# Editing a nanobody against an archaeal PIN domain-containing protein

The target, a PIN domain-containing protein from Archaea: MIVIDTSALCKFLLKEEGWRDVVPYLQPESDVHAVDMLLTETTNVIWKNVRIYGNFGREDGEKLLGALELLVDKGVITIEENQKYLRRAFELSVEGGIAIYDALFIAQAEALHATLVTCDEKQGKIAEKLGVSVVLL

The starting nanobody, numbered sequentially along its chain: EVQLVESGGGLVQPGGSLRLSCAASGYSLDYDDPGWYRQAPGKGREFVAAISFIGITDYADSVKGRFTISRDNSKNTVYLQMNSLRAEDTAVYYCAAENVVMIGDIYWGQGTQVTVSS

All structures and binding outcomes here were computed rather than measured.

## Trial 1: F to V at position 53, I to L at positions 54 and 103

With these edits, predicted binding suffered badly. In the starting binder, F53 and I54 of CDR2 met around target L64, while I103 of CDR3 lay against target F12 and L26. The variant could not be placed reliably, but since all three replacements were hydrophobic, size or shape probably mattered.

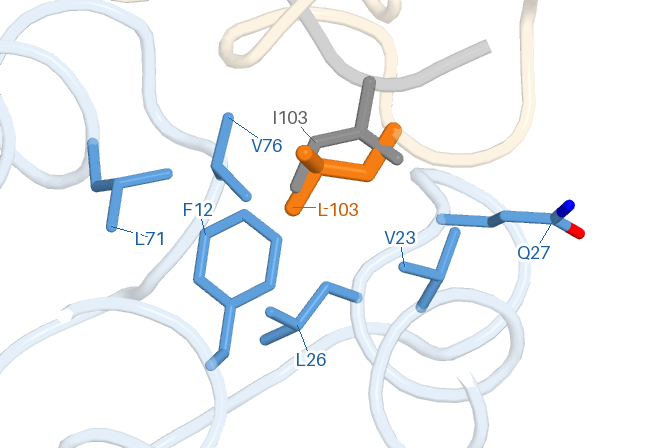
I to L at position 103 near target F12 and L26, with the old side chain gray, the new one orange and target residues blue. Throughout, dashed lines are the polar contacts of just the one model drawn; a bond that most other predictions lack is treated as absent in the text.

## Trial 2: F to S at position 53, D to G at position 58, I to L at position 103

This combination was worth a look because it severely impaired modelled binding. It removed the binder's ring from target K63, L64 and A67, and the carboxylate that had paired with target R20. Either loss could have hurt, though no dependable pose emerged.

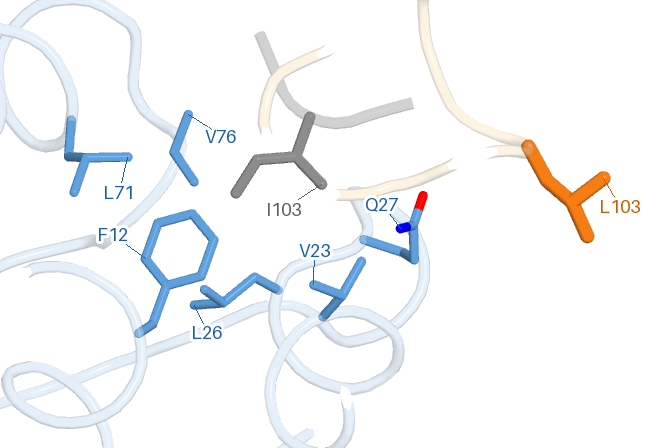
I to L at position 103, laid onto the earlier design's pose beside target F12 and L26.

## Trial 3: Y to F at position 31, D to N at position 58

This variant looked like a worse binder in the predictions than the best design so far. Y31 of CDR1 had lain along a target helix at K63, G66, A67 and L70. The edits preserved shape while removing a hydroxyl and the charge facing target R20, suggesting a polar cause, but the variant's placement was uncertain.

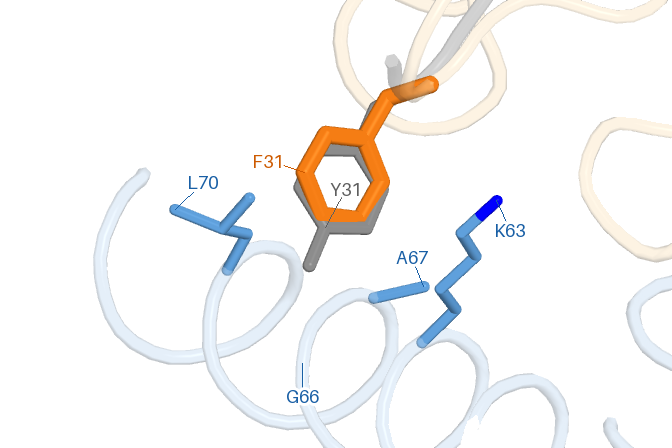
Y to F at position 31, with target K63, G66, A67 and L70.

## Trial 4: D to L at position 33, F to V at position 53, I to F at position 103

Here computed binding fell sharply. Leucine could not replace the salt bridge from binder D33 to target K15, and the other edits shrank one hydrophobic side chain and enlarged another. Without a trustworthy pose, the cause remained open.

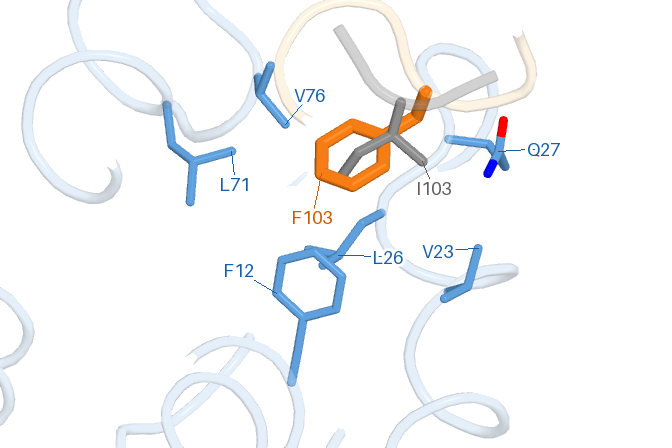
I to F at position 103, with target F12, L26 and L71.

## Trial 5: D to Q at position 58, I to P at position 103

This pair deserved attention because it greatly improved predicted binding. Binder Q58 exchanged the salt bridge to target R20 for a hydrogen bond to target W19. P103 kept isoleucine's contacts with target F12 and L26, added L71 and V76, and made a backbone hydrogen bond to target Q27. Nearby, binder V100 gained target F12, and V101 gained target A67.

Proline restricts the backbone and may have settled CDR3 against this hydrophobic patch, though its contribution was not isolated. Both edits were carried forward.

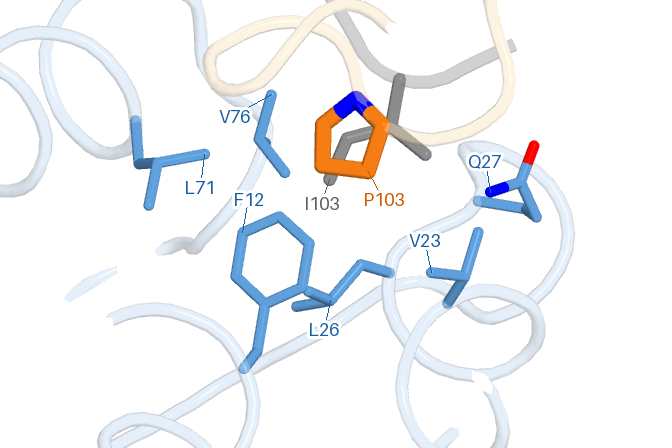
I to P at position 103, with target F12, L26, Q27, L71 and V76.

## Trial 6: I to L at position 54, I to V at position 56

The variant was predicted to bind far worse than the best design so far. Binder I54 had fitted against target F56, D60 and L64, and binder I56 against target L14, K15 and F56. Moving one branch and trimming one carbon left no convincing pose, suggesting a shape-sensitive fit.

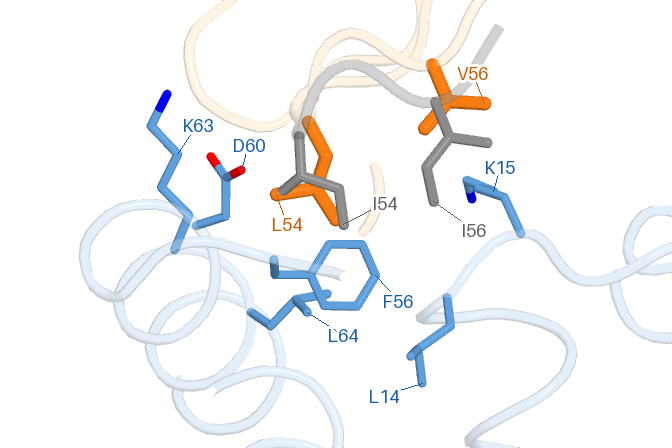
I to L at position 54 and I to V at position 56, with target L14, F56 and L64.

## Trial 7: I to Q at position 56, G to S at position 104

With this pair, modelled binding suffered. Binder Q56 stayed against target K15 and F56 and hydrogen-bonded to the backbone of target L14. Where binder G104 had grazed target V23 and Q27, serine met target P28, and binder P103 lost its hydrogen bond to Q27. Replacing the flexible glycine may have disturbed the loop.

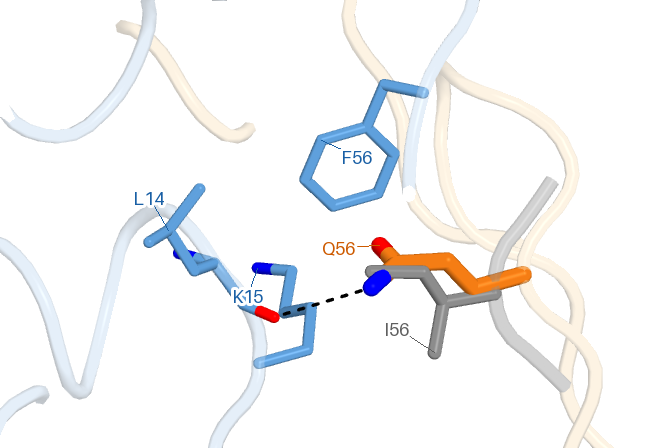
I to Q at position 56, with target L14, K15 and F56.

## Trial 8: Y to V at position 31, V to S at position 101

These edits merited a look because they greatly weakened predicted binding. Binder Y31 and V101 had both covered target A67 and L70. The variant had no reliable pose, but a smaller side chain and a polar one plausibly left that hydrophobic helix face poorly covered.

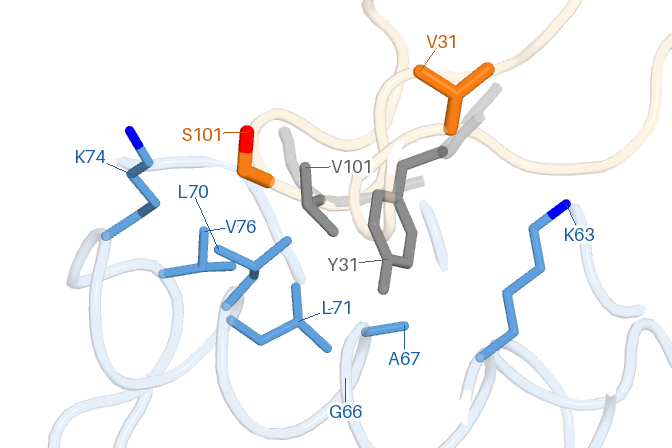
Y to V at position 31 and V to S at position 101, with target A67, L70 and K74.

## Trial 9: I to Q at position 56, Q to S at position 58

In the predictions, this variant looked neither better nor worse than the best design so far. Binder Q56 again bonded to the backbone of target L14, while serine at 58 gave up the hydrogen bond to target W19. The effects may have cancelled, or both been small. Neither edit was kept from this trial.

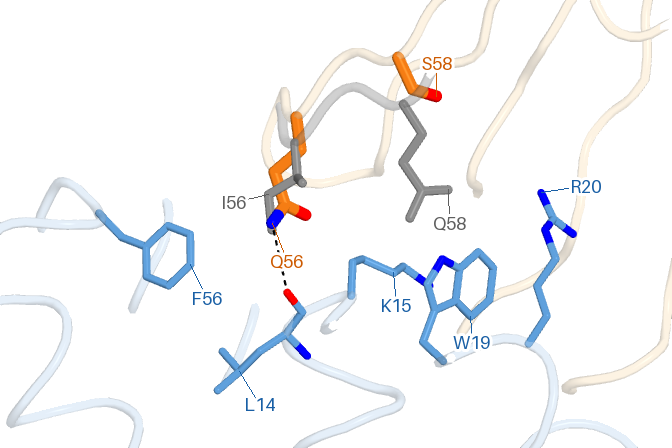
I to Q at position 56 and Q to S at position 58, with target L14, K15 and W19.

## Trial 10: P to L at position 34, I to Q at position 56, N to H at position 99

With these three, computed binding improved. Binder Q56 bonded to the backbone of target L14 and rested on K15. Binder H99 only brushed target L70, and position 34 made no lasting contact before or after.

Elsewhere, binder Y31 gained target K63, V100 gained target A67, and V101 traded target A67 for L71. Binder Y37 lost a hydrogen bond to target R20, and M102 left target K74. Since Q56 had brought no net gain in earlier combinations, the other edits may have helped by reshaping the loops. All three were carried forward.

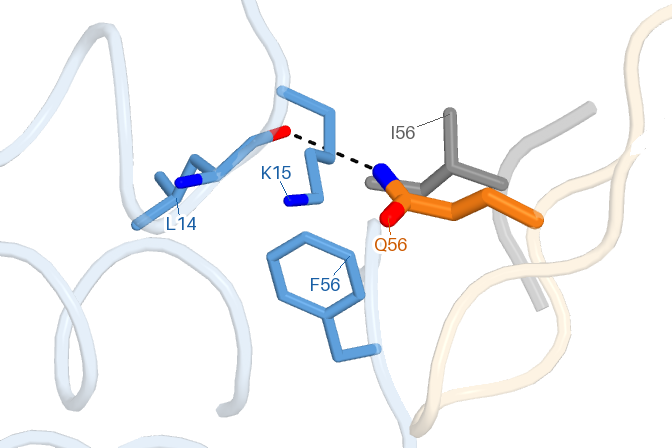
I to Q at position 56, with target L14, K15 and F56.

## Trial 11: Y to Q at position 31, F to V at position 53, E to S at position 98

This set was notable for a large drop in predicted binding. Binder V53 kept target K63 but lost L64 and A67, and serine removed the salt bridge from binder E98 to target R20. New hydrogen bonds, from binder Q31 to the target K63 backbone and binder Q58 to R20, apparently could not repay the loss of two rings and a charge pair.

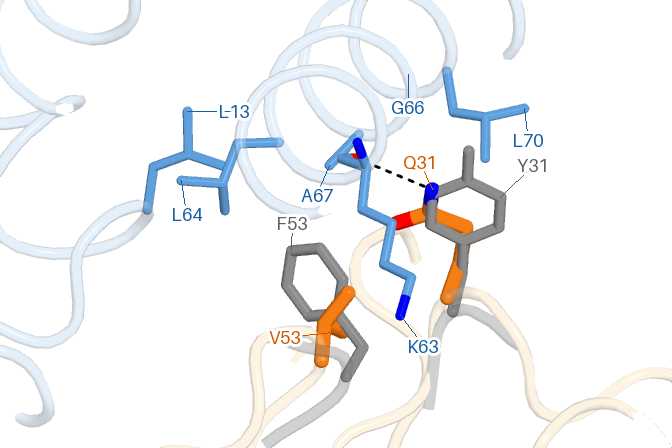
Y to Q at position 31 and F to V at position 53, with target K63, L64, A67 and L70.

## Trial 12: F to L at position 53, P to T at position 103

The modelled variant looked like a weaker binder than the best design so far. Leucine at 53, like valine, reached only target K63. Binder T103 kept the backbone hydrogen bond to target Q27 but lost target L26. Reduced hydrophobic packing at either site could explain the result.

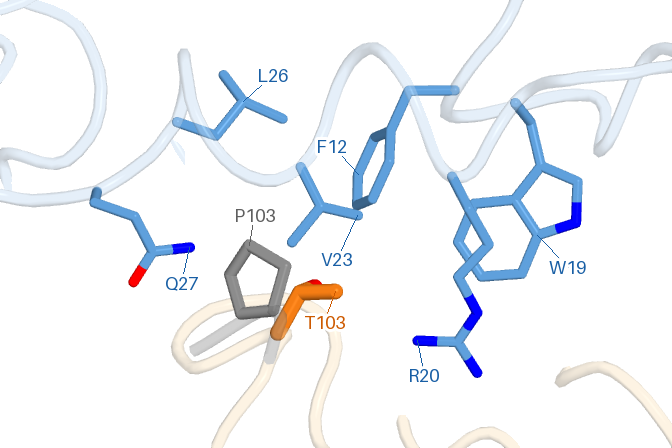
P to T at position 103, with target F12, V23, L26 and Q27.

## Trial 13: Q to F at position 58, I to F at position 106

With the two phenylalanines, predicted binding improved. Binder Q58 had by now no stable target contact, whereas F58 lay against target K15, a reasonable partner because rings suit lysine's aliphatic stem and positive charge. Position 106, previously out of contact, just grazed target R20, and binder I54 gained target K63. Neither edit was tested alone, and both were carried forward.

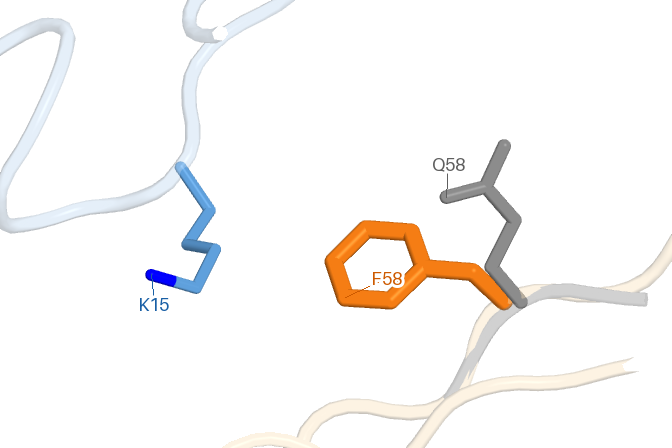
Q to F at position 58, with target K15.

## Trial 14: Y to I at position 31, I to L at position 54

This pair was worth examining because it sharply impaired computed binding. Binder I31 only skimmed target K63 and L70, where tyrosine had spanned the helix face, and L54 lost target K63. Binder F53 also lost target A67, and binder Q56 lost target F56, suggesting that the loosening spread through CDR2.

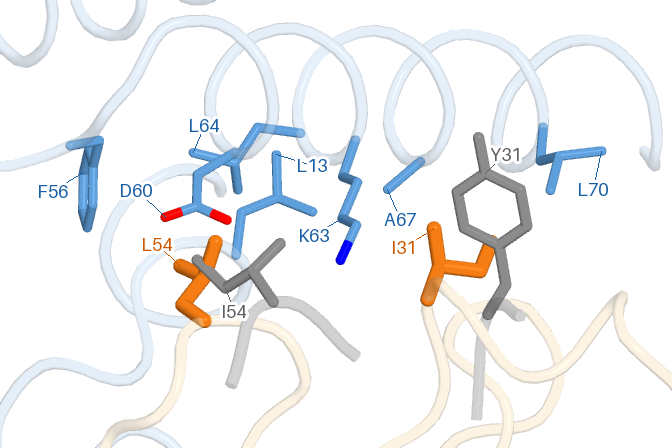
Y to I at position 31 and I to L at position 54, with target F56, K63, L64 and L70.

## Trial 15: V to S at position 100, G to F at position 104

This variant looked far weaker in the predictions than the best design so far. Binder V100 had sat against target F12 and A67, but serine made only glancing contacts. F104 reached target L26, Q27 and P28, while binder P103 lost L26 and other CDR3 contacts shifted. The ring may have won its place at its neighbours' expense.

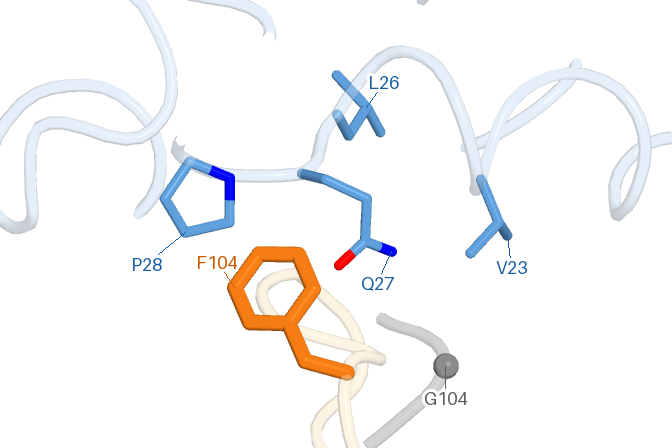
G to F at position 104, with target L26, Q27 and P28.

## Trial 16: D to E at position 33, I to K at position 54

Under these edits, predicted binding suffered heavily, and no credible pose remained. Glutamate kept the charge facing target K15 but may have been too long. Lysine probably suited target F56 and L64 poorly, despite the nearby target D60.

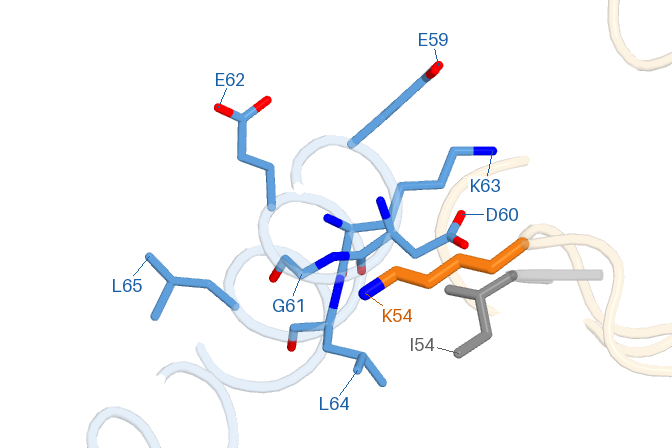
I to K at position 54, laid onto the earlier design's pose beside target D60, K63 and L64.

## Trial 17: Y to K at position 31, F to Y at position 53

These edits deserved a look because they greatly reduced modelled binding. Binder K31 scarcely reached target G66 and L70, and Y53 lost target L64, perhaps because its hydroxyl fitted badly beside that leucine. Binder F58 and V101 also lost target K15 and K74, respectively.

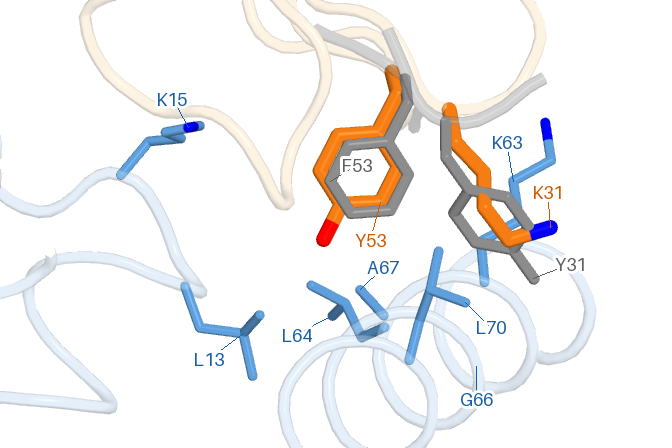
Y to K at position 31 and F to Y at position 53, with target K63, L64, A67 and L70.

## Trial 18: D to F at position 33, V to T at position 101, P to K at position 103

This variant was expected to bind far worse than the best design so far. It removed the salt bridge to target K15 and put polar or charged groups where CDR3 had met target F12, L26, L70 and L71. Any of these could have hurt, but the pose was too uncertain to say.

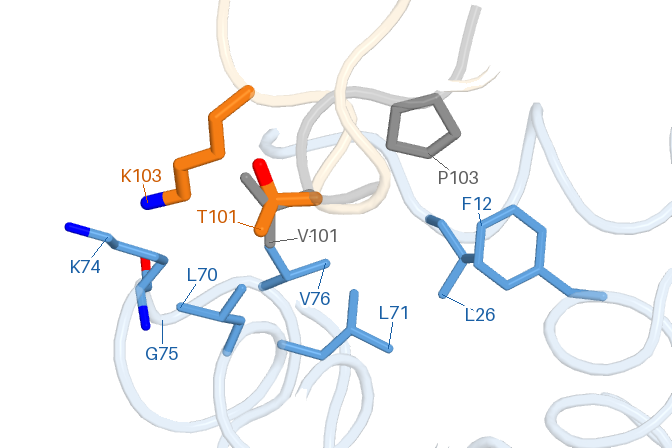
V to T at position 101 and P to K at position 103, laid onto the earlier design's pose beside target F12, L26 and L71.

## The final design

The best design overall came from trial 13: EVQLVESGGGLVQPGGSLRLSCAASGYSLDYDDLGWYRQAPGKGREFVAAISFIGQTFYADSVKGRFTISRDNSKNTVYLQMNSLRAEDTAVYYCAAEHVVMPGDFYWGQGTQVTVSS

It carried L34, Q56, F58, H99, P103 and F106, had a confidently modelled interface, and was predicted to bind far better than the start.

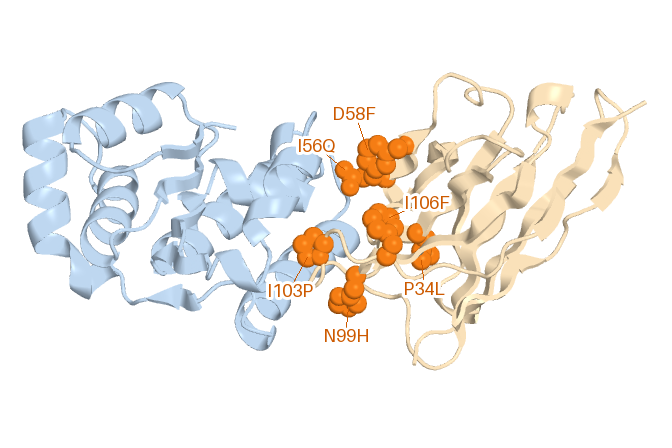
The final complex, with the target pale blue, the binder pale orange and side chains that differ from the start as orange spheres.

## What this target wants from a binder

Edits always came in groups, so single-position preferences are inferences. The predictions favored binder Y31 and F53 as aromatic cover for the target helix from K63 to L70, with I54 against target F56 and L64. Around target K15 they favored a short acid at 33 and a ring at 58, and accepted isoleucine or glutamine at 56. In CDR3 they favored an acid at 98 for target R20, valines at 100 and 101, and proline followed by glycine at 103 and 104, over the target's hydrophobic F12, V23, L26 and L71.

They disfavored combinations that replaced binder Y31, D33, F53 or I54, even conservatively, put polar side chains at 100, 101 or 103, or added a side chain at 104.